Designing a nanobody against a NUDIX hydrolase

The target is a NUDIX hydrolase from Bacteria candidate phyla: MTSPYTVGAFGIVLNEKKQVLLVLRNDIPFRNLPGGQLEDKESPRDAVIREVKEETGLQVKIDRLVGVYAKNDKNDVVFLFTCSVISGELTLNAEAKDFCWSDFDTLPSNLKQTHRVRLQDFFYASNDQLIMRVQDSSLTK

The starting nanobody, numbered sequentially along its chain: QVQLVESGGGLVQAEGSLRLSCLVSGDYSNLDVLGWYRQAPGKQREFVARILSDDDIKYADSVRGRFTISKDNSKKTLYLQMGSLQPEDTAVYYCRLLSFRVYWGQGTQVTVSS

Computed backbone of the complex, before any changes:
């Protein structure tokens, strides 16, 4: 009857210059934040750590939860974290054909719109504000 | 915790100058990214200038050549020297610190009369 919710976790991975890591996907012409769906019996923080490692080769730690994002047109909830790099090197793989470290002030034009909004929420949020937002799931927006 | 307090705003005539200051208190690190942003009435907040830990500086195109960002780590103060001010520079100016968290000051009003 009611479709179960899917839960995702995505990372704002920051380097020492506080630039954010963006991934160019192989299957769509957009960059996005590293992340994905939780696996069985996995926490959101463990999911983002696993997904960043799988997609980028980087080992990261969670610095804080930025916000929780729902969709108005899907049974989907996304947790967004800031992360800092512990170790590893960016490694191309089946999911990612390119990476870039982007300044928050000049985010690339091919950044997926839902992730652009999430980065802007982080960047413009009031001090210590936890973000709670509902988004549309459109790839073009 | 970090707190940011801007000062130095005010009313100035076109072609005039102002110097904004932002005092940073708390757990400030030289690795953090400091910057200035502004918001005019009815508009979205926009980037003005920022300075990285390695002193790499970036300006918005609209202020390049007229504004100078600098910092004094011993005084934990970020500065914005604004010259050749125009009415379109009228805005609330905000100091921002980017670490693994984001901190904003309360803003200081700059009004440029024609």
């Amino acid at each position: 009857m009611t479709s179960p919710y899917t839960v995702g976790a995505f990372g704002i991975v920051l380097n020492e210059k506080k630039q954010v890591l963006l991934v160019l996907r192989n299957d769509i012409p957009f960059r996005n934040l590293p992340g994905g769906q939780l696996e069985d019996k996995e926490s959101p923080r463990d999911a983002v750590i696993r997904e960043v490692k799988e997609e980028t080769g980087l080992q990261v730690k969670i610095d804080r939860l930025v916000g929780v994002y729902a969709k108005n047109d899907k049974n989907d909830v996304v947790f967004l974290f800031t992360c800092s790099v512990i170790s590893g090197e960016l490694t191309l793989n089946a999911e990612a054909k390119d990476f870039c470290w982007s300044d928050f002030d000049t985010l690339p034009s091919n950044l997926k719109q839902t992730h652009r909004v999430r980065l802007q929420d982080f960047f413009y949020a009031s001090n210590d504000q936890l973000i709670m937002r509902v988004q549309d799931s459109s790839l073009t927006k | 915790q970090v707190q940011l307090v801007e000062s130095g705003g005010g009313l100035v005539q076109a072609e005039g100058s102002l110097r904004l200051s932002c005092l940073v208190s708390g757990d400030y690190s030289n690795l953090d990214v400091l910057g200035w942003y502004r918001q005019a009435p009815g508009k979205q907040r926009e980037f003005v200038a920022r300075i990285l830990s390695d002193d790499d500086i970036k300006y918005a195109d609209s202020v390049r050549g007229r504004f100078t960002i600098s910092k004094d780590n011993s005084k934990k103060t970020l500065y914005l020297q604004m010259g050749s001010l125009q009415p379109e520079d009228t805005a609330v100016y905000y100091c921002r610190l980017l670490s693994f968290r984001v901190y904003w000051g309360q803003g200081t009003q700059v009004t440029v009369s024609s």

All structures and binding effects here are computed rather than measured, and may be mistaken.

1. The nanobody's L31 makes a backbone hydrogen bond to target K18, its D55 has no lasting contact, and its F100 rests on target L14, K18, D63 and S84. Do L31S, D55G and F100S make it a weaker binder? No, a stronger one is predicted, and this design becomes the parent sequence. S31 grazes target E16 and K18, G55 stays free, and S100 keeps only target D63. These sparser contacts do not explain the gain.

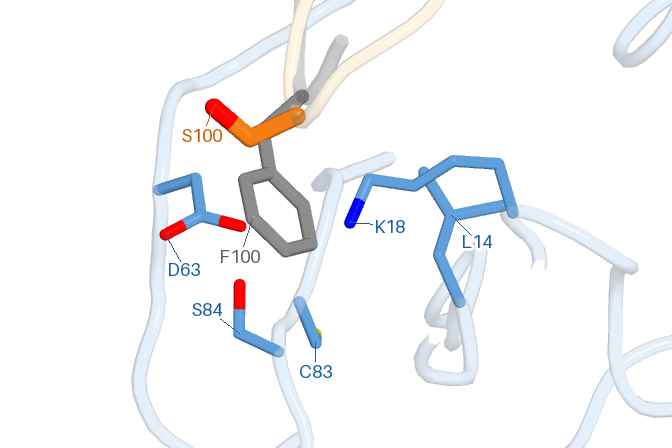
F100S beside target L14, K18, D63 and S84, with the old side chain gray, the new one orange and target residues blue. These views use one predicted model apiece and draw its polar contacts as dashes; only those that persist from model to model count as bonds in the text.

2. Binder R101 lies against the like-charged target R64 and forms a salt bridge with target D128, while binder V102 sits on target F122 and F123. With R101E and V102K, is binding tightened or loosened? Greatly loosened, by the look of the prediction, so the parent sequence stays. No reliable bound structure emerges, but a charged lysine probably suits the phenylalanines poorly.

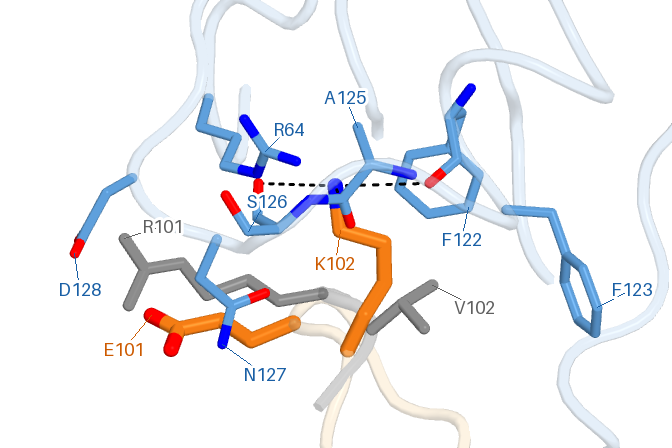
V102K and R101E near target R64, F122, F123 and D128.

3. Binder N30 and L34 make no regular contact, and S100 touches target D63. Do N30E, L34M and S100D compromise recognition of the target? Yes, predicted recognition suffers, and the changes are dropped. The nanobody's placement is uncertain, though repulsion between its new aspartate and target D63 is one plausible cause.

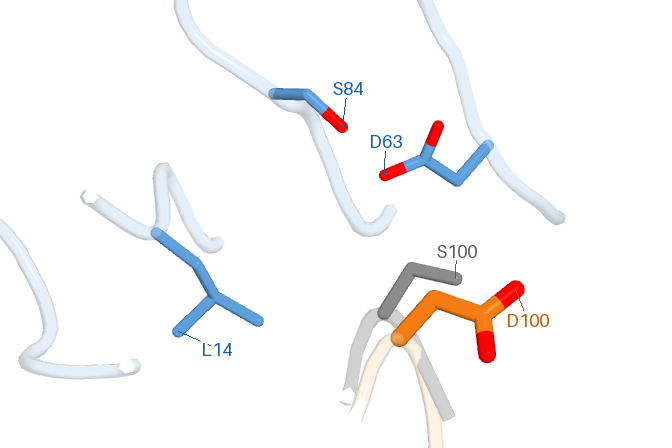
S100D with target L14, D63 and S84.

4. Binder V33 leans on target K18, and binder R101 meets target R64 and D128. Were the nanobody to carry V33K and R101N, how would it fare? Likely worse than the parent sequence, which is kept. The new contacts cannot be trusted, but K33 may repel target K18, and a neutral asparagine cannot preserve the salt bridge.

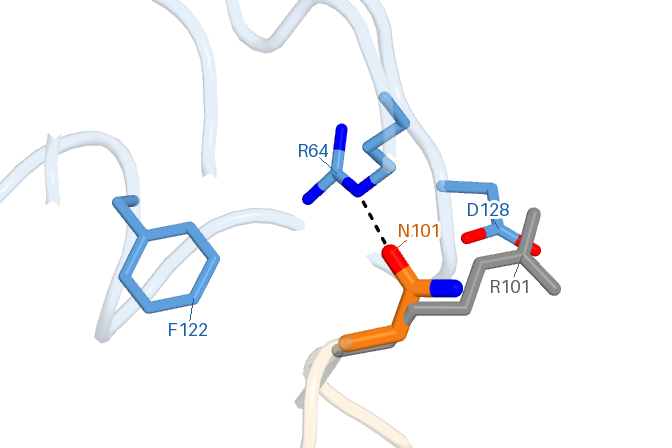
R101N with target R64, F122 and D128.

5. Binder S31 brushes target E16 and K18, binder S53 brushes the same E16, and binder K58 just reaches target T106. Do S31L, S53K and K58V help or hurt? They hurt predicted binding badly and are discarded. The complex is not modelled with confidence, and such light original contacts do not explain so large a loss.

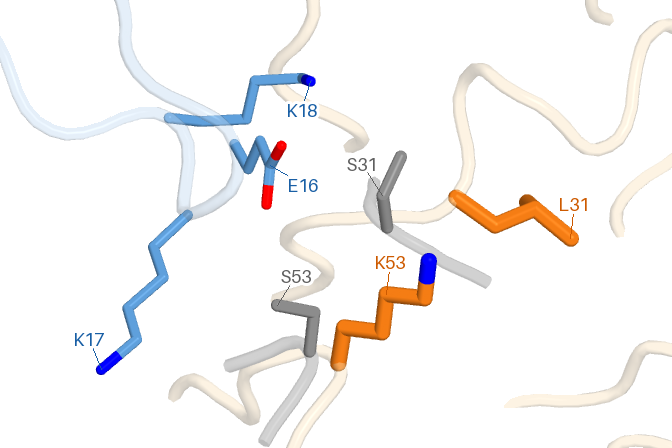
S31L and S53K, overlaid on the parent's pose, near target E16, K17 and K18.

6. Binder R50 forms a salt bridge with target D103, while K58 skims target T106 and S100 touches target D63. Do R50A, K58R and S100D make the nanobody a weaker binder? Yes, a far weaker one in the prediction, so the parent sequence stands. No clear binding position emerges. Removing a salt bridge while setting an acid beside target D63 could cost twice over.

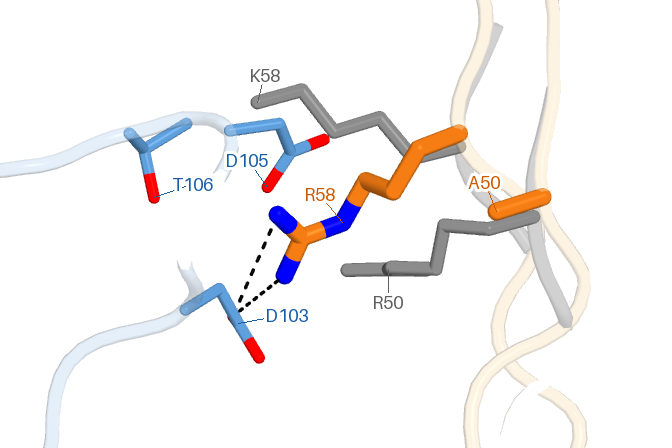
K58R and R50A beside target D103, D105 and T106.

7. Binder D54 pairs its charge with target K17, and binder L98 nestles against target K18, F104 and F122. With D54V and L98V, is binding tightened or loosened? Loosened, as computed, and neither change is kept. The geometry is uncertain, but valine cannot form the salt bridge at 54 and may be too short to replace leucine at 98.

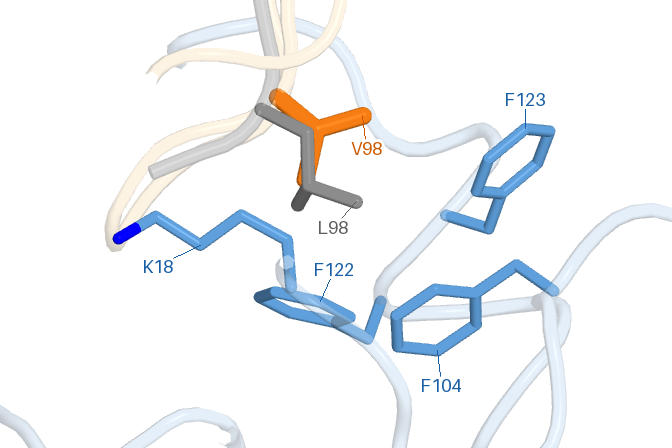
L98V among target K18, F104, F122 and F123.

8. Binder V33 and L98 both touch target K18, L98 also meets target F104 and F122, and binder R101 contacts target R64 and D128. Do V33F, L98R and R101K compromise recognition? Yes, severely in the prediction, and the parent sequence is retained. Without a dependable structure, one can only suspect the charge that R98 would bring to a greasy patch.

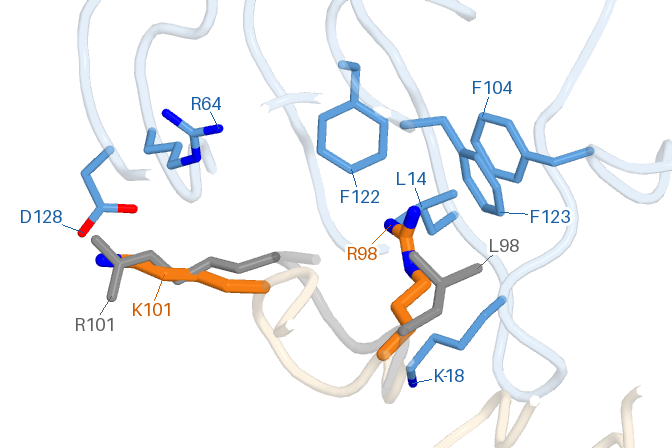
L98R and R101K, overlaid on the parent's pose, with target K18, R64, F104, F122 and D128.

9. Binder N30 has no stable partner, while R101 pairs with target D128 but crowds the positive target R64. Were the nanobody to carry N30S and R101Y, how would it fare? Likely better than the parent sequence, which it replaces. S30 remains free, Y101 lies against target R64 and N127, and binder S100 and V102 gain backbone hydrogen bonds to those two residues, respectively. Tyrosine plausibly keeps the packing without the repulsion, though its effect is not separated from that of N30S.

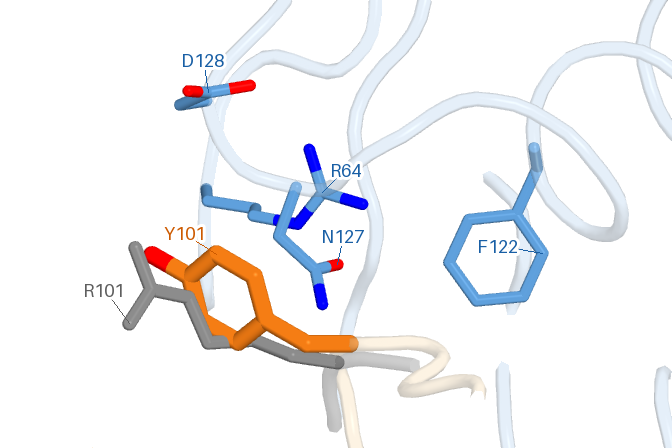
R101Y with target R64, F122, N127 and D128.

10. Binder R96 now forms a salt bridge with target D105 and presses on target F123. Does R96F help or hurt? It helps predicted binding greatly and joins the parent sequence. F96 keeps the contact with target F123 but gives up the salt bridge. Binder D54 also loses its salt bridge to target K17, and binder K58 its hydrogen bond to target T106. An aromatic ring probably suits this spot because, unlike a charge, it costs little to pull out of water.

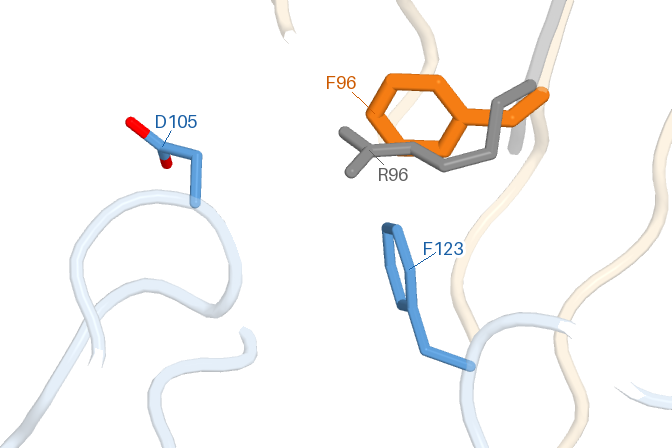
R96F beside target D105 and F123.

11. Binder L98 touches target K18, F104 and F122, and binder Y101 touches target R64 and N127. Binder V102 covers target F122 and F123, with a backbone hydrogen bond to target N127. Do L98R, Y101R and V102E make a weaker binder? Yes, a much weaker one is expected, and the changes are set aside. No trustworthy arrangement is found. Charges would face the phenylalanines, and arginine would return beside target R64, all plausible penalties.

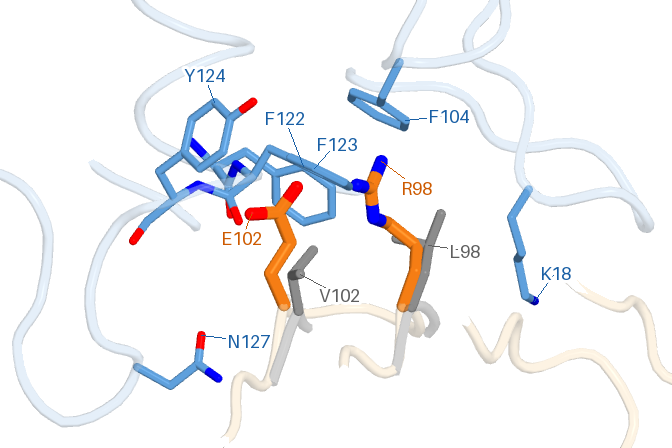
L98R and V102E, overlaid on the parent's pose, near target K18, F104, F122, F123 and N127.

12. Binder F96 rests on target F123, and binder Y101 on target R64 and N127. With F96W and Y101Q, is binding tightened or loosened? Sharply loosened, going by the prediction, so the parent sequence holds. W96 still meets target F123, and Q101 hydrogen-bonds to target R64 and D128. Binder S100 shifts its backbone hydrogen bond from target R64 to T82, while the one to target N127 passes from binder V102 to W104. Tryptophan's bulk or the loss of the tyrosine ring may disturb the fit more than new hydrogen bonds can repay.

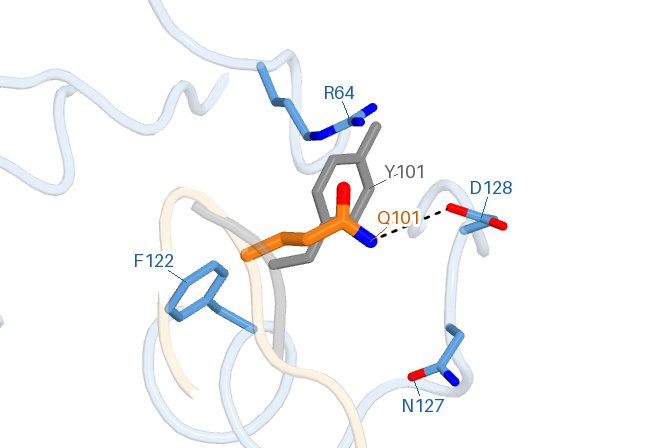
Y101Q with target R64, F122, N127 and D128.

13. Binder L52 lies against target K17, and binder K58 now forms salt bridges with target D103 and D105. Do L52Y and K58R compromise recognition? No, predicted recognition improves, and both are carried forward. Y52 touches target K17 and D103 and hydrogen-bonds to the latter, which R58 only grazes. Binder R50 gains packing against target D103 and a salt bridge to target D105, and binder S53 hydrogen-bonds to the backbone of target E16. Tyrosine's ring and hydroxyl seem suited to this polar patch, though either change could be responsible.

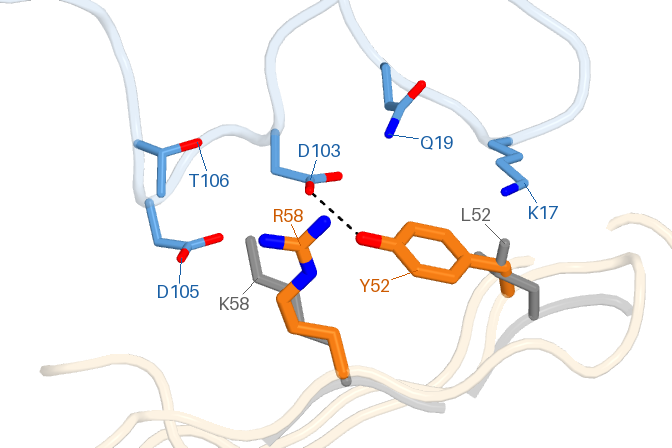
K58R and L52Y near target K17, D103, D105 and T106.

14. Binder S53 holds the backbone of target E16 by a hydrogen bond, and binder Y103 lightly touches target N127. Were the nanobody to carry S53W and Y103T, how would it fare? Likely far worse than the parent sequence, which remains. The design cannot be placed reliably, but tryptophan may be too large where serine approaches the target backbone.

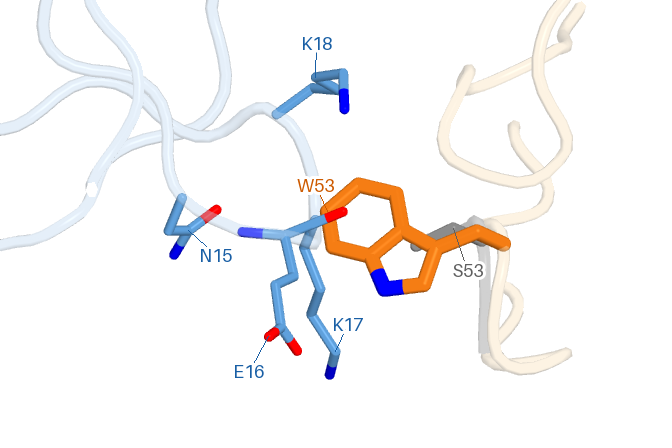
S53W, overlaid on the parent's pose, beside target N15, E16, K17 and K18.

15. Binder D56 makes a salt bridge with target K17, and binder L98 sits among target K18, F104 and F122. Do D56Y and L98Y help or hurt? They are predicted to hurt considerably and are not kept. With the bound structure in doubt, a lost charge pair and crowding at 98 are reasonable guesses.

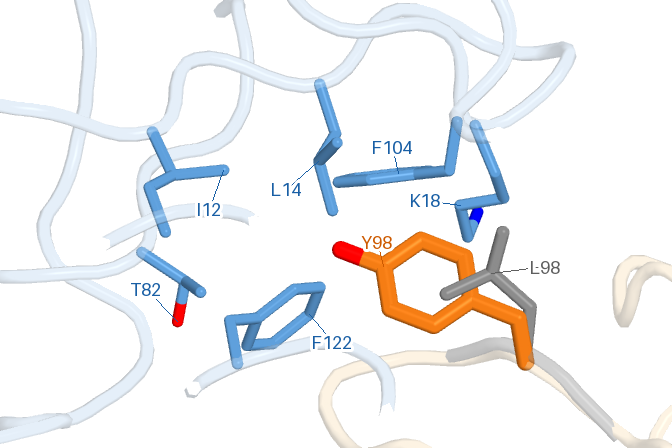
L98Y, overlaid on the parent's pose, among target L14, K18, F104 and F122.

The best overall is design 13, predicted to bind far better than the start. It carries N30S, L31S, L52Y, D55G, K58R, R96F, F100S and R101Y: QVQLVESGGGLVQAEGSLRLSCLVSGDYSSSDVLGWYRQAPGKQREFVARIYSDGDIRYADSVRGRFTISKDNSKKTLYLQMGSLQPEDTAVYYCFLLSSYVYWGQGTQVTVSS

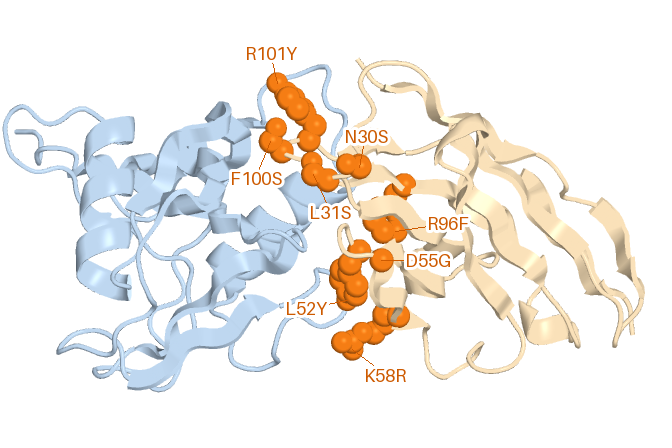
The final complex, with the target pale blue, the nanobody pale orange and side chains that differ from the start as orange spheres.

The predictions favor a binder that covers target F104, F122 and F123 with hydrophobic CDR3 side chains: F96, L98 and V102. Phenylalanine at 96 has the clearest support, since it is tested alone. Framework residues Y37, R45 and W104 extend this surface over target F123 and Y124. Nearby, the favored binder has a small, neutral S100 against target D63 and an uncharged aromatic Y101 against target R64.

In CDR2, the predictions favor polar partners: binder R50 for target D103 and D105, binder D54 and D56 for target K17, and hydrogen bonds from binder Y52 and S53. They disfavor designs with a charge at binder position 98 or 102, a smaller or bulkier replacement for L98, an acid at 100, a large residue at 53, or loss of the charges at 50, 54 or 56. Those warnings are tentative, because each comes from changes made in combination.